# Fitting a minibinder to a dirigent protein

A phenylalanine sits on a loop of our target, and the binder gathers hydrophobic side chains around its ring. The target is a dirigent protein from the lamiids, and this sequence may be a single domain of it: MASNSFKLSLILLLTIFINSEAELDQLKETRMTLYFQDWSGGPNATVLQIRDHQNGPLSFAKFGSVFVTDDPITEAFDKNSAEIARAQGIYVTSALDGTISHVLISIIFRNKEYKGSTLEIQGASPQFERVREVAVVGGTRKFRLARGYATFETIHFDLAVHHVVIQFNVTVLHY

We start from a minibinder of 73 residues: MSSDINWQFFMQMVLEASEDKTFSDEDEFFEFAYEFAKEVLSGVPDIDFDSEDFLEDLREVASYLWKLKQRRK

The two are predicted to dock like this:
């Protein structure tokens, strides 16, 4: 009788423990292609350089140059496609020779699937390379405990109106 | 003046366009960058490609990029 009661109690305890473990979300991988619509100048610029440096064509590459950005992110290449997020944050020229732009940017989702969630992007971006890799160092809400990597690639230049399209490819692990 | 030029993206475009080319010296590279500028900046209003200010800015850019290209050799 005590042996059967002990076995039942142990089974119940193990069932509670197993259910507790089973309620943990499984780690999943999400891949996204996002399109940053960037205007570096003009009346509707999405990028601002904080002015502490001499003027000149290499101002952006001077050690310590700081930029604030708020780019719309669209679901497709076309700048008129649906805006699904914003890229907001800063980047800083952090190499003495101007070759590194250190990125600290939040991807703030506005689409139905991820509204209000963020991915947190950080890295030493090699600003003169075609493809520039950075880390996904975290996230919020649906992206809690996120980690991963992403790449920037500028895929379109329209210098007459200061417009570029940056393809941002993200691979992130999260629950 | 040439302060309205997006030099960051222009420089990326020059590096891409010159990736598989060789140049004997910085002056030859500058000449390439100058001809490239006339092609890709033609839609930017009020650029005088022959002005002292533009040529000085382009020389500064070309010299910087030349140094970057030498490091990869």
């Amino acid at each position: 009788m005590a042996s059967n009661s002990f076995k039942l109690s142990l089974i119940l305890l193990l069932t509670i423990f197993i259910n507790s473990e089973a309620e943990l979300d499984q780690l999943k991988e999400t891949r996204m292609t996002l399109y940053f619509q960037d205007w570096s100048g003009g009346p509707n610029a999405t990028v601002l350089q904080i002015r502490d440096h001499q003027n000149g064509p290499l101002s952006f590459a001077k050690f310590g140059s700081v930029f604030v950005t708020d780019d719309p992110i669209t679901e497709a290449f076309d700048k008129n496609s649906a805006e699904i997020a914003r890229a907001q944050g800063i980047y800083v020229t952090s190499a003495l020779d101007g070759t590194i732009s250190h990125v600290l940017i939040s991807i703030i989702f506005r689409n139905k699937e991820y509204k209000g969630s963020t991915l947190e992007i950080q890295g030493a971006s090699p600003q003169f390379e075609r493809v520039r890799e950075v880390a996904v160092v975290g996230g919020t809400r649906k992206f809690r405990l996120a980690r991963g990597y992403a790449t920037f690639e500028t895929i379109h230049f329209d210098l007459a109106v200061h417009h570029v399209v940056i393809q941002f490819n993200v691979t992130v692990l999260h629950y | 003046m040439s302060s309205d030029i997006n030099w960051q993206f222009f420089m990326q475009m020059v590096l891409e366009a010159s990736e598989d080319k060789t140049f004997s010296d910085e002056d030859e590279f500058f000449e390439f960058a100058y001809e490239f500028a006339k092609e890709v900046l033609s839609g930017v209003p009020d650029i005088d490609f022959d002005s002292e200010d533009f040529l000085e800015d382009l020389r500064e850019v070309a010299s910087y990029l030349w140094k970057l290209k030498q490091r990869r050799k």

That phenylalanine is the target's F128, met by binder helices 1 and 3. Helix 1 also reaches the target's R130 and F157, while helix 3 lies against its P57 and L58. Every structure here, and every effect on binding, is predicted by computation rather than measured. Each variant is built on the running best, initially the starting design, and its substitutions are kept only if it ranks better.

## 1. W7I and Q12S

We put W7I and Q12S into helix 1, and the variant ranks worse. Isoleucine keeps tryptophan's contact with target P57 and adds F60. Serine, however, gives up glutamine's hydrogen bond to the target's Q127 backbone and its packing against F157. Lost reach is a plausible cause, though we cannot separate the two substitutions.

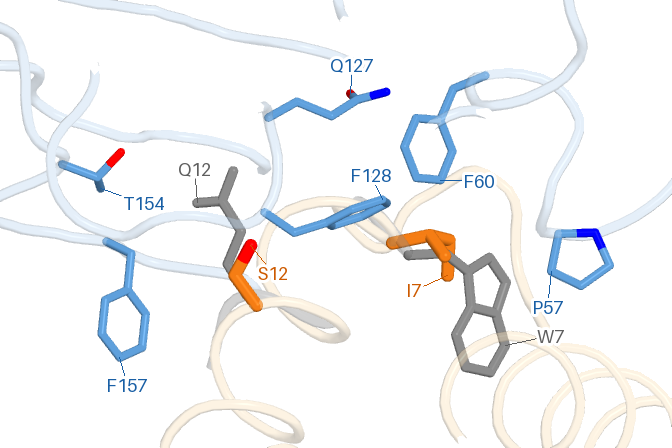
W7I and Q12S, with old side chains in gray, new ones in orange, and target residues including P57, F60, Q127 and F157 in blue. Throughout, dashed lines are the polar contacts of just the one model drawn; the discussion ignores those that don't recur across predictions.

## 2. M13Y and E16Q

Together, M13Y and E16Q in helix 1 are predicted to improve binding. Tyrosine rests on target F157, where methionine touched both F157 and L159. Glutamine trades the salt bridge with target R130 for a hydrogen bond, and also reaches F157 and the T154 backbone. Its amide can donate hydrogen bonds as well as accept them, which may suit this spot. Both substitutions enter the running best.

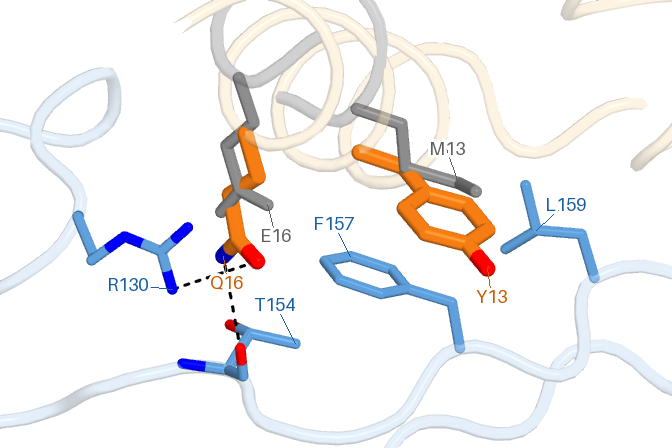
M13Y and E16Q beside target R130, T154, F157 and L159.

## 3. M11N and I47V

With M11N and I47V, the ranking hardly moves. In helix 1, asparagine keeps target F60 but loses methionine's contacts with L58 and F128. The binder's L65 now meets that F128 ring, perhaps compensating. Loop position 47 makes no lasting contact in either form.

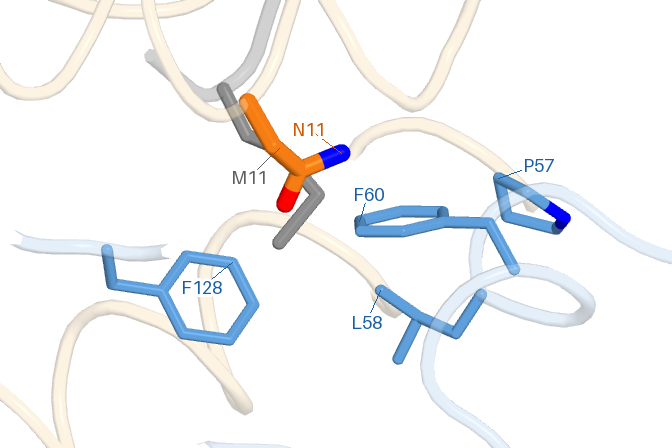
M11N among target P57, L58, F60 and F128.

## 4. Q12Y and D57Y

Q12Y and D57Y leave predicted binding about the same. Y12 loses glutamine's hydrogen bonds to target T154 and the Q127 backbone, but makes another to Q127 and lies against F60, F128 and F157. Aromatic packing may repay what is lost. In helix 3, Y57 keeps target P57 and adds G56.

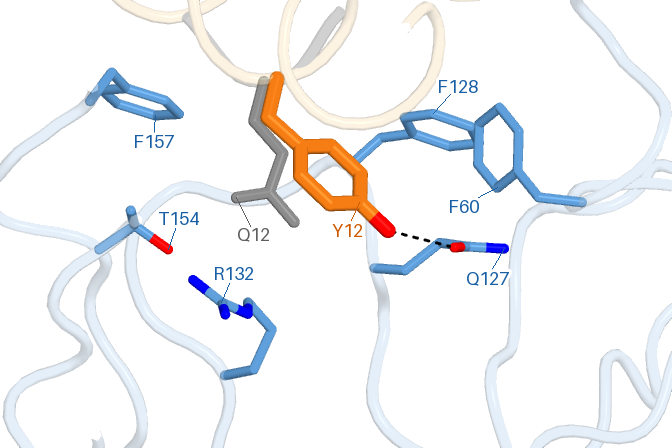
Q12Y with target F60, Q127, F128, T154 and F157.

## 5. W7Y and G43I

When we combine W7Y with G43I, the modelled interaction gets weaker. Tyrosine sits on target P57 as tryptophan did, and isoleucine, in a binder loop, settles against target A160, which glycine only grazed. These contacts do not explain the decline. A smaller ring or a less flexible loop might.

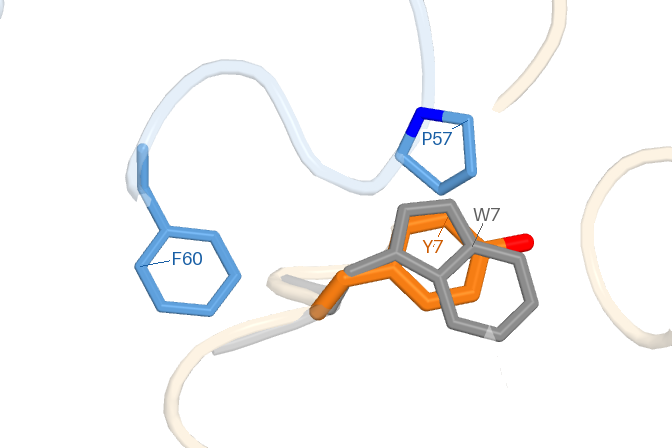
W7Y next to target P57 and F60.

## 6. F9E and Q16M

The variant carrying F9E and Q16M ranks about level with the running best. In helix 1, glutamate loses phenylalanine's contact with target F157 and brings a like charge near D38, but hydrogen-bonds to S40. Methionine drops glutamine's hydrogen bonds while still lying against target R130 and F157, suggesting that packing is much of what position 16 supplies.

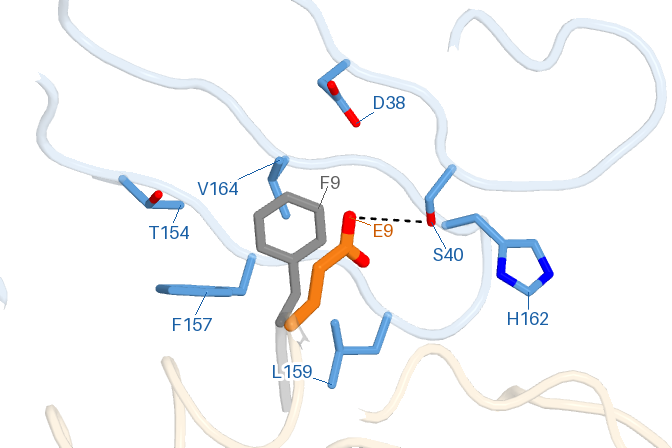
F9E facing target D38, S40, F157, L159 and V164.

## 7. D4S and Q8S

D4S and Q8S are expected neither to help nor to hurt. The binder's opening loop loses the hydrogen bond from D4 to target H162. In helix 1, S8 stays against target F60 without glutamine's bond to Q127. Neither hydrogen bond appears essential.

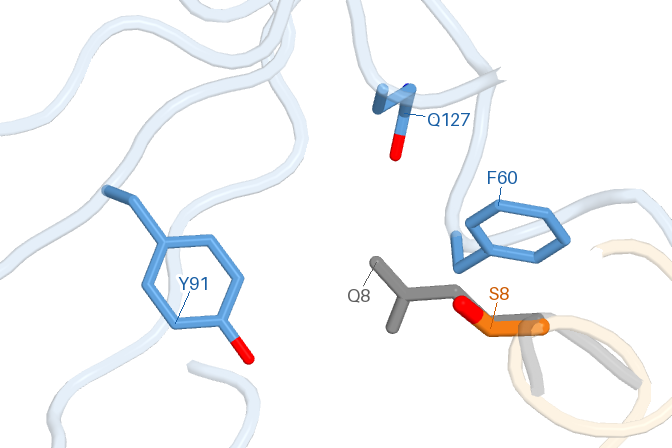
Q8S near target F60, Y91 and Q127.

## 8. D4Y and Q16T

Pairing D4Y with Q16T is predicted to impair binding severely. Tyrosine only brushes target H162, and threonine loses glutamine's hold on target R130, T154 and F157. Losing the H162 bond was tolerated with serine, so suspicion falls on the short, branched threonine, although the bulk of Y4 could contribute.

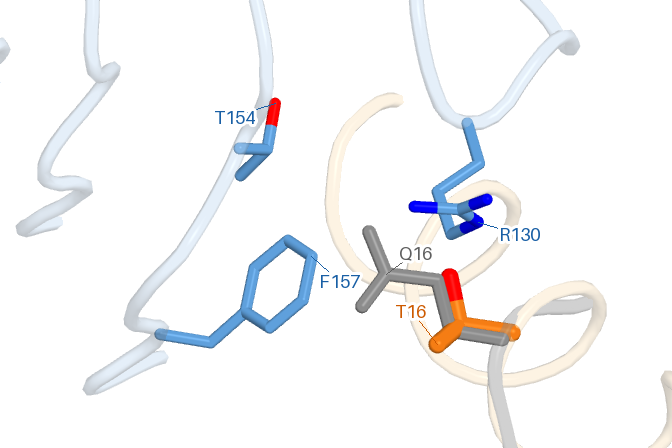
Q16T with target R130, T154 and F157.

## 9. D57M and E60V

On helix 3, D57M and E60V make little difference to the modelled interaction. Methionine lies on target P57, and valine on P57 and L58, just as the acidic residues did. This patch seems to need no negative charge from the binder, yet offers no clear reward for added hydrophobicity.

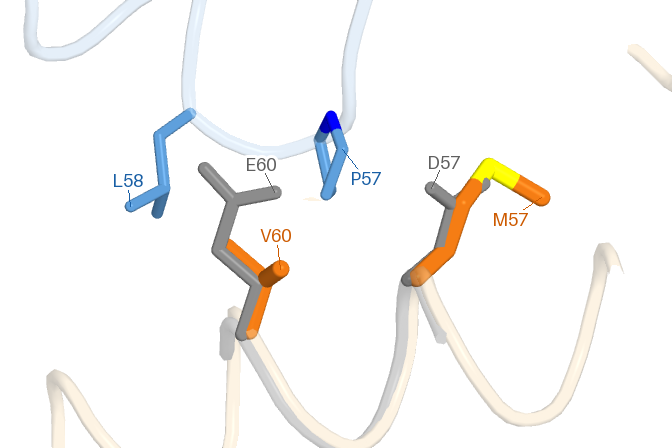
D57M and E60V against target P57 and L58.

## 10. Q8K and Q16E

Next come Q8K and Q16E, which are expected to hurt. Lysine lies along target F60 and Q127 but lacks glutamine's hydrogen bond. Glutamate restores the salt bridge to target R130 while giving up T154 and F157. That broader fit may be worth more than the charge pair, though lysine could share the blame.

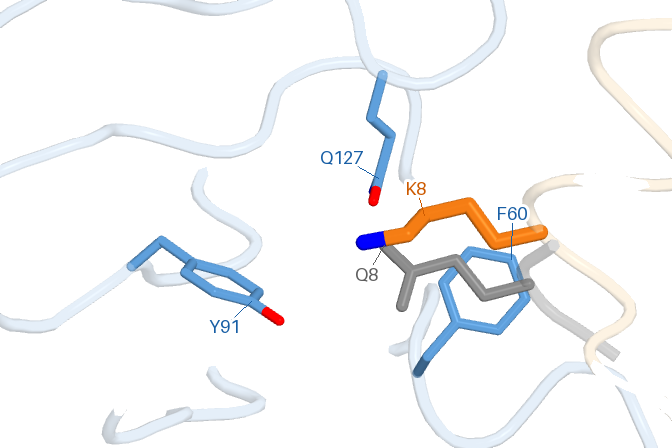
Q8K beside target F60, Y91 and Q127.

## 11. D4Q and Y13F

D4Q with Y13F gives a poorer predicted binder. Q4 loses the hydrogen bond to target H162, while F13 keeps target F157 and adds T154. Nearby, binder F9 leaves target D38 and F157, and binder F10 leaves target L159. Removing the tyrosine hydroxyl may alter how helix 1 sits, but that change is not isolated here.

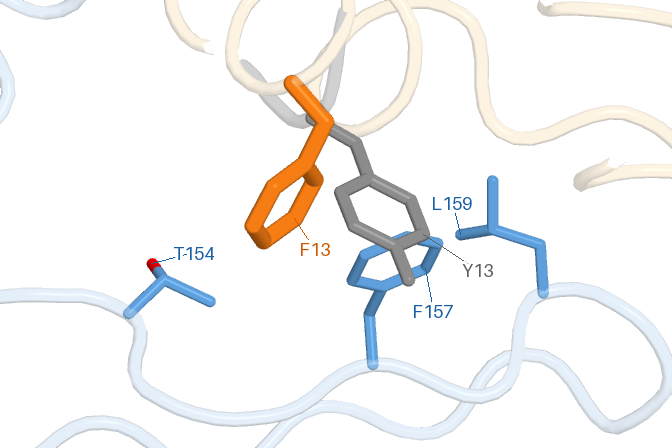
Y13F near target T154, F157 and L159.

## 12. F10V and L41Y

With F10V in helix 1 and L41Y in helix 2, the modelled interaction gets much weaker. Both original residues touch target L159. Tyrosine still does, but valine falls short. Other binder residues close in on L159 without rescuing the result, so the damage may lie partly in packing between the binder's helices.

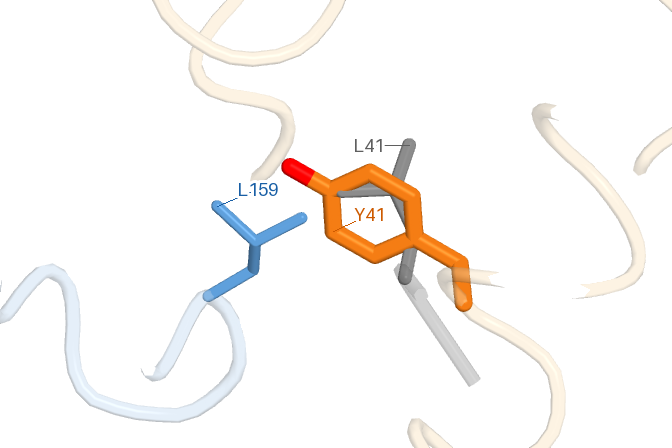
L41Y against target L159.

## 13. F9R and L15M

F9R and L15M, both in helix 1, give a better predicted binder. Where phenylalanine merely rested on target D38, arginine forms a salt bridge, and it lies along L159 and V164 while letting go of F157. Methionine has less contact with target F128 than leucine had, and binder N6 gains a hydrogen bond to target H162. Charge pairing is an appealing explanation, but the gain belongs to both substitutions together, and we carry both forward.

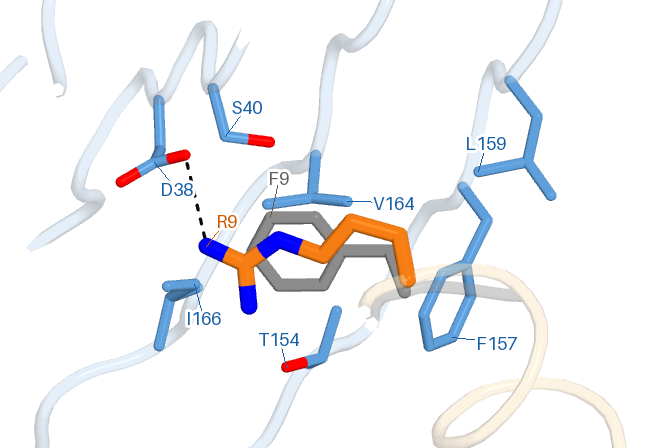
F9R with target D38, F157, L159 and V164.

## 14. M11N and G43N

Predicted binding holds roughly steady under M11N and G43N. N11 again loses target L58 and F128, this time finding a hydrogen bond to the P57 backbone. Binder M15 moves against target F128, possibly making up some of the loss. N43, like glycine, only skims target A160.

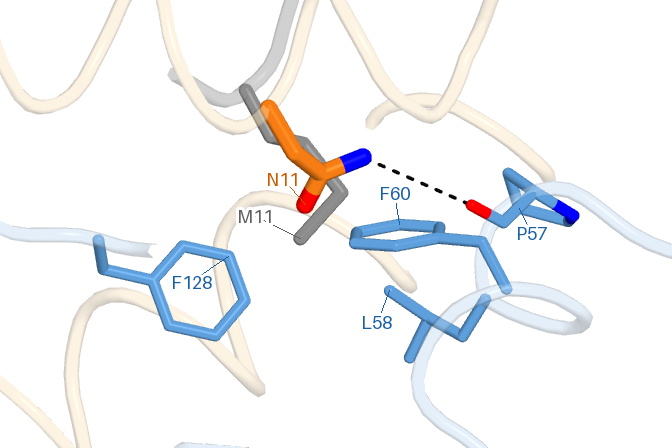
M11N beside target P57, L58, F60 and F128.

## 15. Q12M and Q16S

The variant with Q12M and Q16S ranks far worse. Methionine cannot replace glutamine's hydrogen bond to the target's Q127 backbone, and serine retains only a bond from its own backbone to target R130. Both positions lose target F157, and the binder's opening loop loses its bonds to target H162. Helix 1 probably suffers from having neighbouring anchors loosened at once.

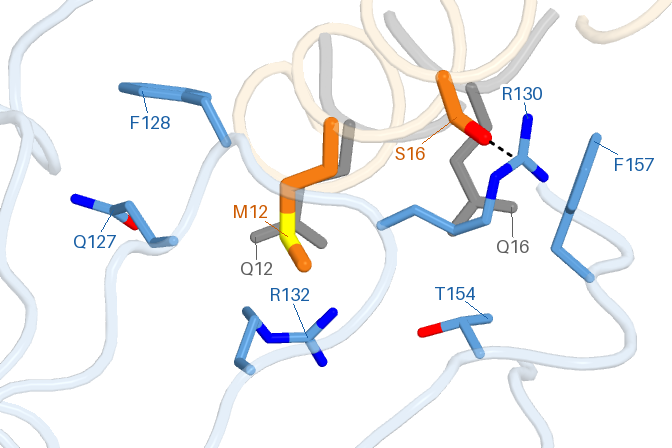
Q12M and Q16S among target Q127, F128, R130, T154 and F157.

## 16. Q8L and E60Y

Q8L and E60Y are predicted to impair binding. Leucine keeps target F60 and exchanges the Q127 hydrogen bond for contact with F128. Tyrosine covers target P57 and L58 as glutamate did. Elsewhere, binder N6 and R9 lose target H162 and L159, respectively. Since serine at 8 and valine at 60 were tolerated, awkward bulk may be the problem.

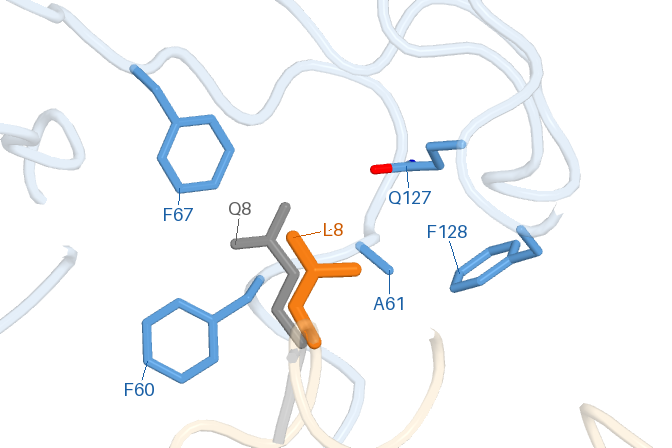
Q8L near target F60, A61, Q127 and F128.

## 17. L41G and D57Q

L41G plus D57Q is expected to hurt badly. Glycine all but loses leucine's contact with target L159, whereas Q57 stays on target P57. Binder position 57 has already accepted tyrosine and methionine, so glycine is the likelier cause: it removes hydrophobic packing and may destabilize helix 2.

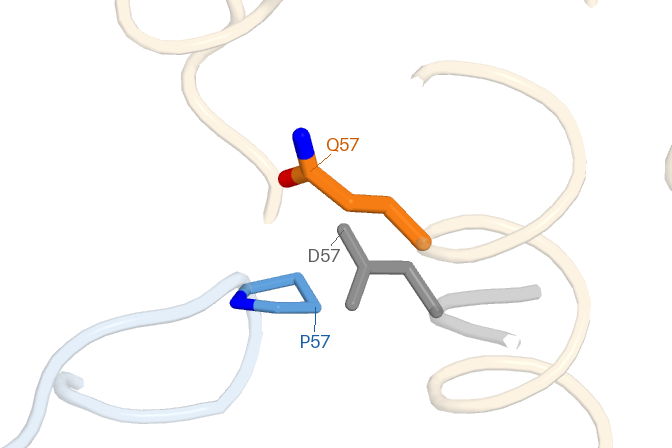
D57Q next to target P57.

## 18. D4N and F30Y

After D4N and F30Y, the ranking is essentially unchanged. Asparagine loses aspartate's hydrogen bond to target H162, again suggesting that this bond is dispensable. Position 30, in helix 2, has no persistent contact with the target with either ring.

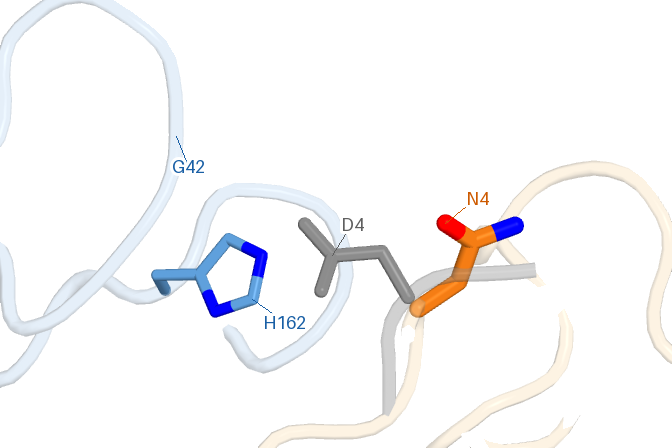
D4N with target G42 and H162.

## What this target wants

The best design overall is variant 13, which carries F9R, M13Y, L15M and E16Q and ranks far better than the start: MSSDINWQRFMQYVMQASEDKTFSDEDEFFEFAYEFAKEVLSGVPDIDFDSEDFLEDLREVASYLWKLKQRRK

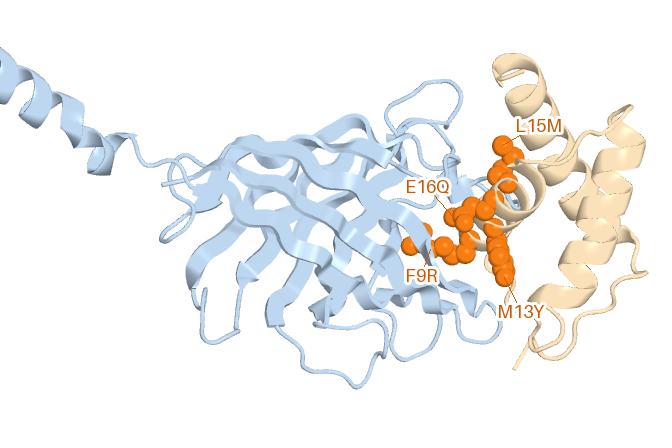
The whole final complex, with the target in pale blue, the binder in pale orange and side chains that differ from the start as orange spheres.

Its interface is predicted with confidence, though with substitutions always made in pairs, lessons about single positions remain inferences.

Along binder helix 1, the predictions favor arginine at 9 opposite target D38, tyrosine at 13 on target F157, and tryptophan at 7 on target P57. At 12 and 16 they favor glutamine, which reaches the target's backbone while packing against its F157. Tyrosine at 12 and methionine at 16 also touch that ring and appear tolerable.

Around this helix, the favored design keeps binder F10 and L41 on target L159, and binder Y64, L65 and L68 around target F128. Binder E19, R71 and R72 pair with target R130, D97 and E129, respectively, although neither these charged residues nor that helix 3 cluster was varied. Binder positions 4, 11, 57 and 60 each accept some changes.

The predictions argue against short side chains at 16, residues at 12 that lose target F157, lysine or leucine at 8, and disturbing F10 or L41. Above all, they favor a well-supported helix whose side chains are long enough to lie across the target's hydrophobic surface and meet the polar groups at its edge.